# Changing a minibinder at the surface of LSm8

The target is U6 snRNA-associated Sm-like protein LSm8.

Target sequence: MSLADFVEQKVQVITNDGRVVLGLLRGFDHTTNLILSDSVERIISLDQDTETIPLGVYLLRGENVAIVGLVNESLDADIDWEKIRGESIPDILH

Starting binder: SKEYATLIIPLPKKKGESIEEVLKKNKDLIKEEIREALKFLKSFGLKGIPVSIVPYERKGYVYVQVTIPIWPINQ

A model of the two together, with the target as the first chain:
Amino acid sequence: MSLADFVEQKVQVITNDGRVVLGLLRGFDHTTNLILSDSVERIISLDQDTETIPLGVYLLRGENVAIVGLVNESLDADIDWEKIRGESIPDILH
Amino acid sequence: SKEYATLIIPLPKKKGESIEEVLKKNKDLIKEEIREALKFLKSFGLKGIPVSIVPYERKGYVYVQVTIPIWPINQ
């Protein structure tokens, strides 16, 4: 699957520094720079509910993109993100 | 009102470094990242002017958040 197949769809992006960003993929270029709209960052931790930080139109530099995946809108809507904990244990300091 | 784009530049922070030290040693990288972001916006027909640059620290990184008002090039 290429990024072109993901344009105008909701994606989850994992960055090389471990951030989780969701948004509508509006476009990309040959170096995998992304422009997302209606975007949020999700901050997952062991000792707090997941935080959601709005980013609006978000410019993500391709050098920081690790993984891009489509979001299943119906499954995502069923998840109570504010109650998710422990999923990011590898991203939490041990 | 105008739309804004957000750019976030992650800068690794070594143990014992201050935010100011990380910013100073990465000054040219920050400028280049902003320049590249404006070029990327232009390829989508958008003009942008960075209006704020705010550093903050999280999980071993200094993040530089840049806020960029955007509008169509044909203004």

All structures and binding outcomes here are computer predictions, not measurements.

## The binder's sheet and helix face

The first mutant combined I8V, L41D and L46G. Binder Ile8 had rested against target Tyr58 and Leu41 against target Leu59, while Leu46 grazed target Ile35. Predicted affinity fell steeply, and the binder could not be placed reliably. Trimming two hydrophobic side chains and putting a charge beside a leucine could each have hurt.

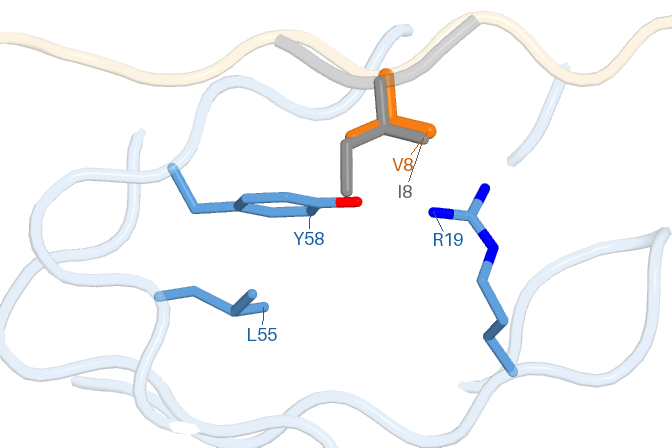
I8V near target Arg19, Leu55 and Tyr58, with the old side chain gray, the new one orange and target residues blue. The close-ups each come from a single predicted structure, whose polar contacts are dashed; the description keeps to bonds found in a majority of the models.

F44L and Y63W came next. Binder Phe44 had covered target Gly27, Phe28 and Ile35, and Tyr63 had touched target Arg19 and hydrogen-bonded to Asp17. The pair was predicted to be strongly deleterious. With the binding mode uncertain, neither change could be singled out.

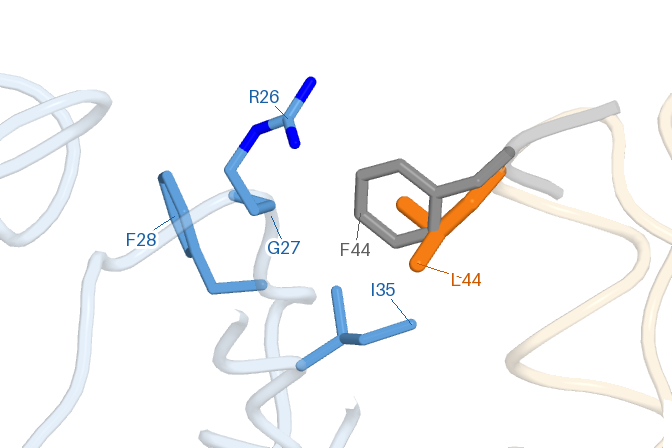
F44L beside target Arg26, Gly27, Phe28 and Ile35.

A5Y was paired with F40V. Binder Ala5 had sat against target Val57 and Leu59, while Phe40, on the helix, lay among target Phe28, Asp29, Asn33, Leu34, Ile35 and Leu59. Predicted affinity dropped sharply, leaving no dependable model of the complex. Valine probably underfilled the ring's site, and tyrosine may have crowded the alanine's.

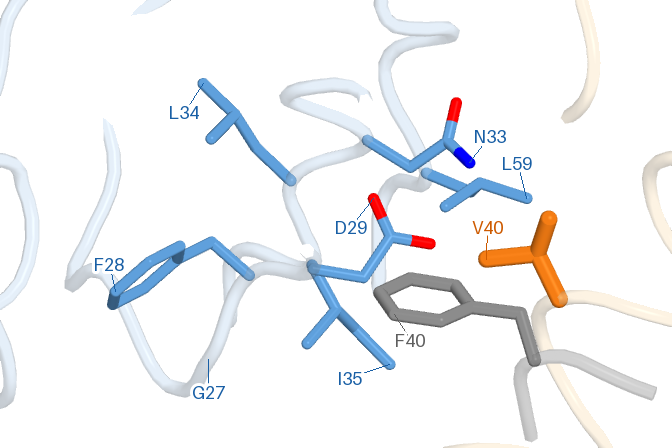
F40V amid target Gly27, Phe28, Asp29, Asn33, Leu34, Ile35 and Leu59.

A5L enlarged the same alanine, this time with R58L. Binder Arg58 had formed a salt bridge with target Glu41 and leaned on Ile43. This too was predicted to be highly deleterious, with no trustworthy placement. Crowding at position 5 or the lost charge could have been responsible.

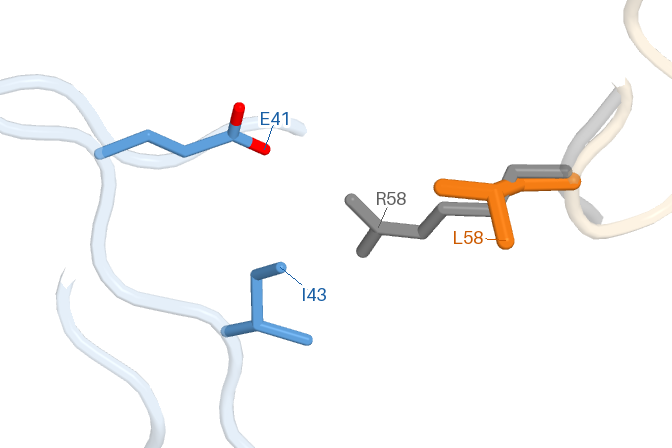
R58L, laid onto the template's pose, near target Glu41 and Ile43.

## The helix beside target Arg61 and Glu63

E33K reversed the charge of binder Glu33, which had paired with target Arg61 while lying close to target Glu63. Predicted affinity fell. The lysine bridged to Glu63 but faced Arg61's positive charge, and binder Glu36 took over the Arg61 bridge while itself nearing Glu63. The rearranged charges apparently made a poorer match.

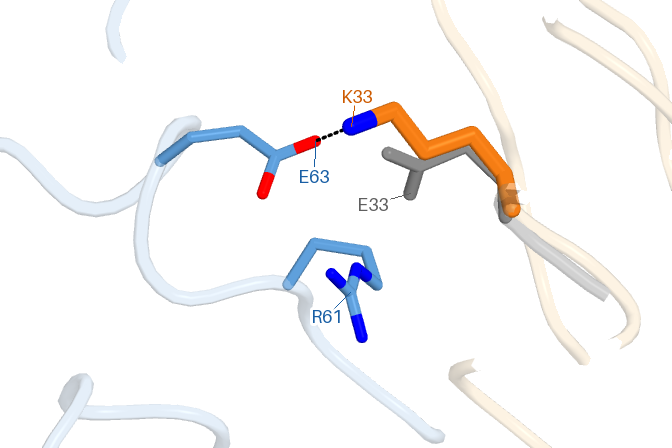
E33K with target Arg61 and Glu63.

L29Y replaced a leucine on the binder's helix that had no steady contact with the target. The change was predicted to be beneficial, and this mutant became the template. Tyr29 hydrogen-bonded to target Glu63, suggesting that its longer reach and hydroxyl engaged a carboxylate that leucine could not.

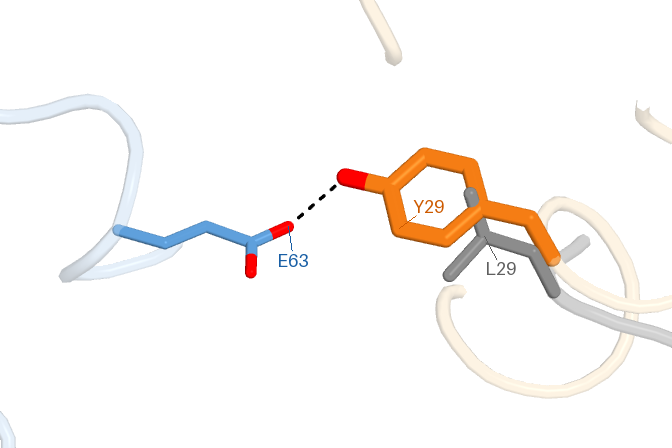
L29Y and target Glu63.

## Around target Ile35 and Leu59

A5M, L46M and R58A altered the binder residues that met target Val57 and Leu59, brushed Ile35, and bridged to Glu41, respectively. Predicted affinity plunged, and the binder's position became uncertain. Every enlargement of Ala5 had now accompanied a large loss, hinting at limited room, although none was made alone.

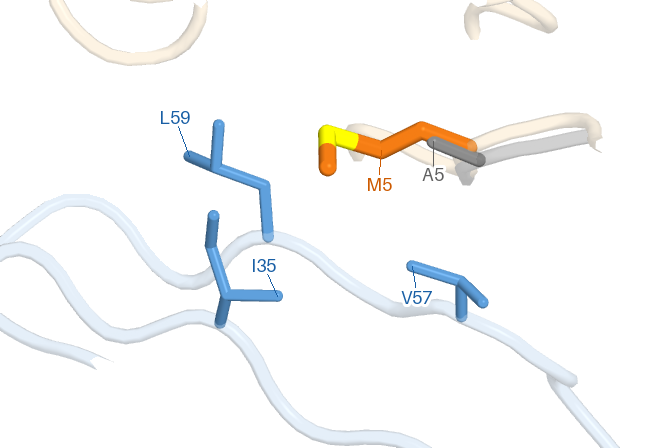
A5M near target Ile35, Val57 and Leu59.

F44Y added a hydroxyl to binder Phe44, which in this template touched target Gly27 and Ile35. The change was predicted to be deleterious. Tyrosine kept those contacts, while binder Phe40 lost touch with target Leu59. The hydroxyl may have nudged the helix without finding a partner, but the contacts offered no firm explanation.

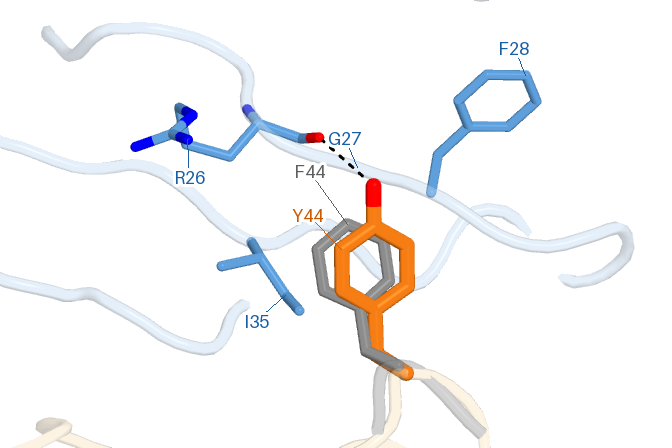
F44Y beside target Arg26, Gly27, Phe28 and Ile35.

F44Q replaced the same ring, together with Y63D, which removed the binder tyrosine contacting target Asp17 and Arg19. Predicted affinity rose, and both changes entered the template. Gln44 stayed against target Gly27 and hydrogen-bonded to the backbone of Phe28. Asp63 formed a salt bridge with target Arg19, despite the nearby negative charge of Asp17, and binder Arg58 switched from target Glu41 to Asp17, though close to Arg19. These new polar pairings plausibly outweighed the lost contacts, including binder Thr6's hydrogen bond to the target Leu55 backbone, but the credit could not be divided.

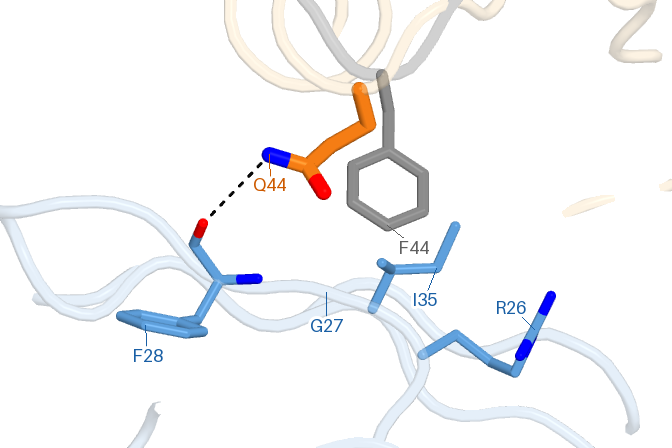
F44Q with target Arg26, Gly27, Phe28 and Ile35.

F40I changed only the binder ring nestled between target Phe28, Asp29, Asn33 to Ile35, and Leu59. A large fall in predicted affinity followed. Isoleucine reached just Asn33 and Ile35, and binder Gln44 lost its backbone hydrogen bond. A short, branched side chain seemed unable to replace the broad, flat ring.

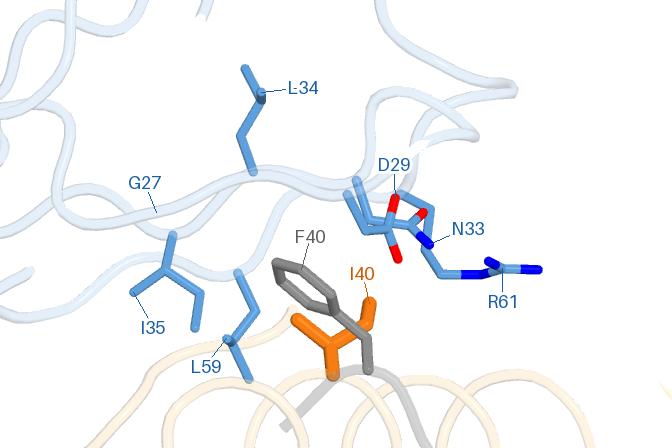
F40I among target Gly27, Asp29, Asn33, Leu34, Ile35, Leu59 and Arg61.

F40L revisited that site alongside T6L. Binder Thr6 had lain against target Tyr58, its backbone pairing with Val57 and Leu59. The mutant was predicted to be strongly deleterious. Leu6 preserved those interactions and added contact with target Leu55, whereas Leu40 no longer reached target Phe28, Leu34 or Leu59. The missing ring was therefore the likelier cause.

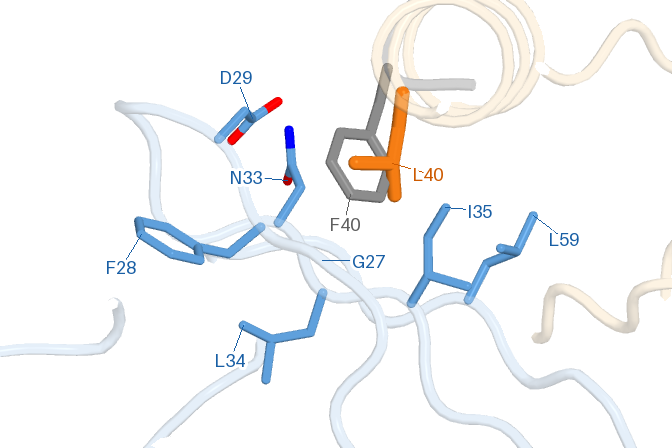
F40L within target Gly27, Phe28, Asp29, Asn33, Leu34, Ile35 and Leu59.

## The binder's strands and the neighboring helix

Y4I and I8Y both lay on the binder's first strand, where Tyr4 skimmed target Val57 and Ile8 now touched both target Arg19 and Tyr58. Predicted affinity declined steeply. Ile4 remained marginal, and Tyr8 kept Tyr58 but lost Arg19. Isoleucine may have fitted position 8 better than a ring, though the change at position 4 could also have mattered.

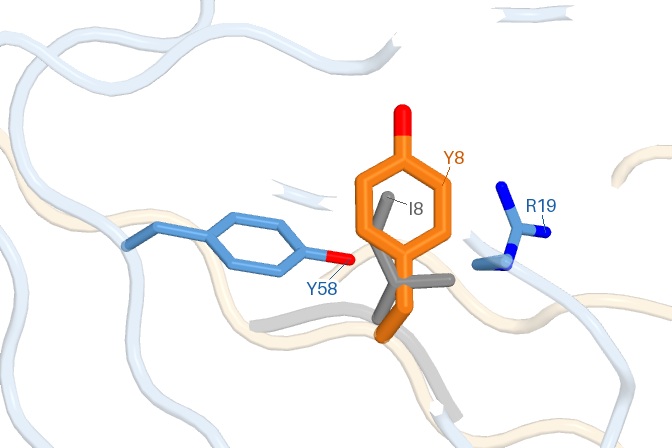
I8Y near target Arg19 and Tyr58.

I49E and I53V changed second-strand binder residues that made no lasting contact with the target. Together they were predicted to be beneficial, and both were carried forward. Neither new side chain engaged the target, so the contacts did not explain the gain; an effect on the binder's own fold was possible.

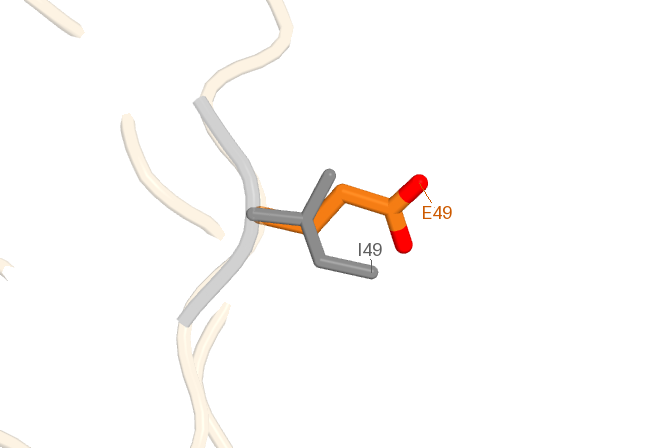
I49E, with no target residue close enough to be drawn.

E36A and L46I followed. Binder Glu36 had rested on target Arg61, and Leu46 lightly touched target Arg26 and Ile35. The pair was predicted to be neutral, and the template was kept. Ala36 still met Arg61 and Ile46 still grazed Ile35, suggesting that the carboxylate at position 36 contributed little.

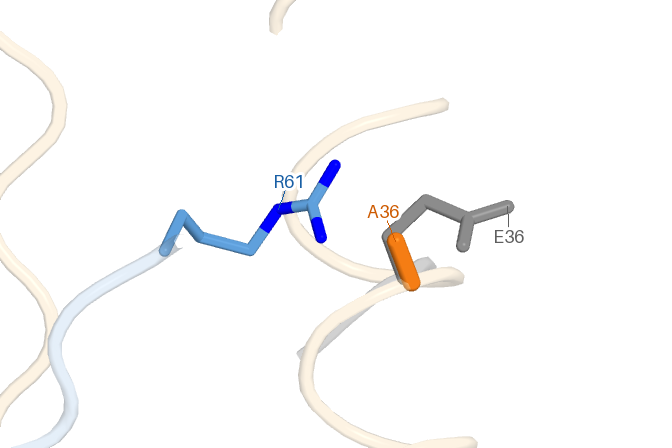
E36A next to target Arg61.

F40Y put a hydroxyl on the binder ring seated between target Phe28, Ile35 and their neighbors. Predicted affinity fell sharply. Tyr40 retained the ring's contacts and hydrogen-bonded to the target backbone at Gly27, Phe28, Asn33 and Ile35, but binder Gln44 lost its hold on Gly27 and Phe28. The buried hydroxyl may have displaced the glutamine, or cost more in shed water than its bonds repaid.

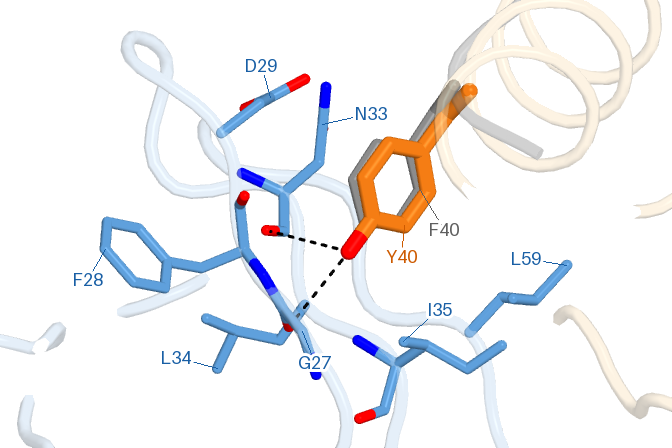
F40Y amid target Gly27, Phe28, Asp29, Asn33, Leu34, Ile35 and Leu59.

T6L returned, now with E57K and P69K. Binder Thr6 still paired with the target strand and touched its Tyr58, while Glu57 and Pro69 had no steady partners on the target. Predicted affinity rose, making this mutant the template. Leu6 again added target Leu55 while keeping the backbone pairing, and neither lysine made a stable contact. Extra hydrophobic packing was a plausible reason, though indirect effects of the lysines could not be excluded.

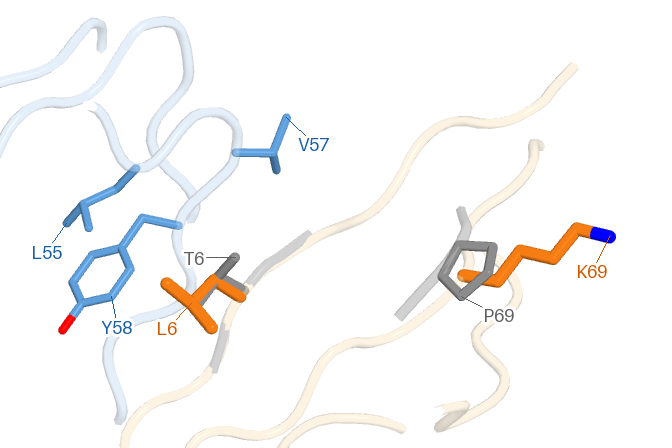
T6L and P69K, shown with target Leu55, Val57 and Tyr58.

## What LSm8 wants from a binder

That last template was the best overall, carrying T6L, L29Y, F44Q, I49E, I53V, E57K, Y63D and P69K. Its interface was confidently modelled, and its predicted affinity was far above the starting binder's.

Final binder: SKEYALLIIPLPKKKGESIEEVLKKNKDYIKEEIREALKFLKSQGLKGEPVSVVPYKRKGYVDVQVTIKIWPINQ

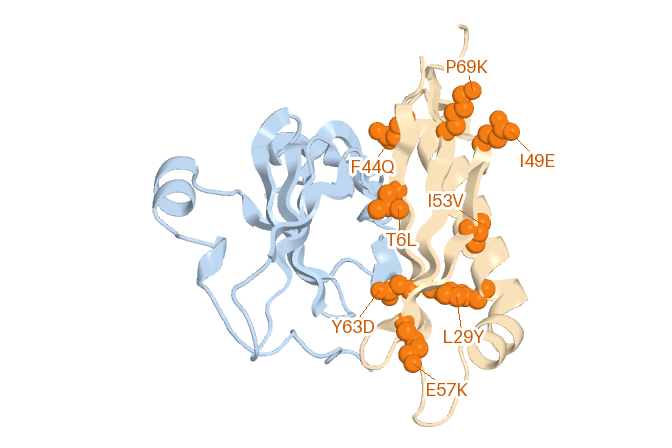
The final complex, with the target pale blue, the binder pale orange and side chains that differ from the start as orange spheres.

The predictions favored phenylalanine at binder position 40 most clearly, seated against target Phe28, Asp29 and Asn33 to Ile35. Both aliphatic replacements and tyrosine are best avoided there. They also favored a strand pairing with the backbone of target Val57 and Leu59, bearing a small residue at 5, leucine at 6 and isoleucine at 8, with binder Leu41 covering target Leu59. Those preferences came from combined changes and were less certain.

Around this core, the predictions favored polar partners: binder Tyr29 for target Glu63, and binder Glu33, rather than lysine, for target Arg61. Binder Gln44 against the target Phe28 backbone and binder Asp63 against target Arg19 were favored as a pair, with binder Arg58 retained to meet target Asp17. Tyrosine at 44 was disfavored, as were the mutants that enlarged Ala5 or removed Arg58.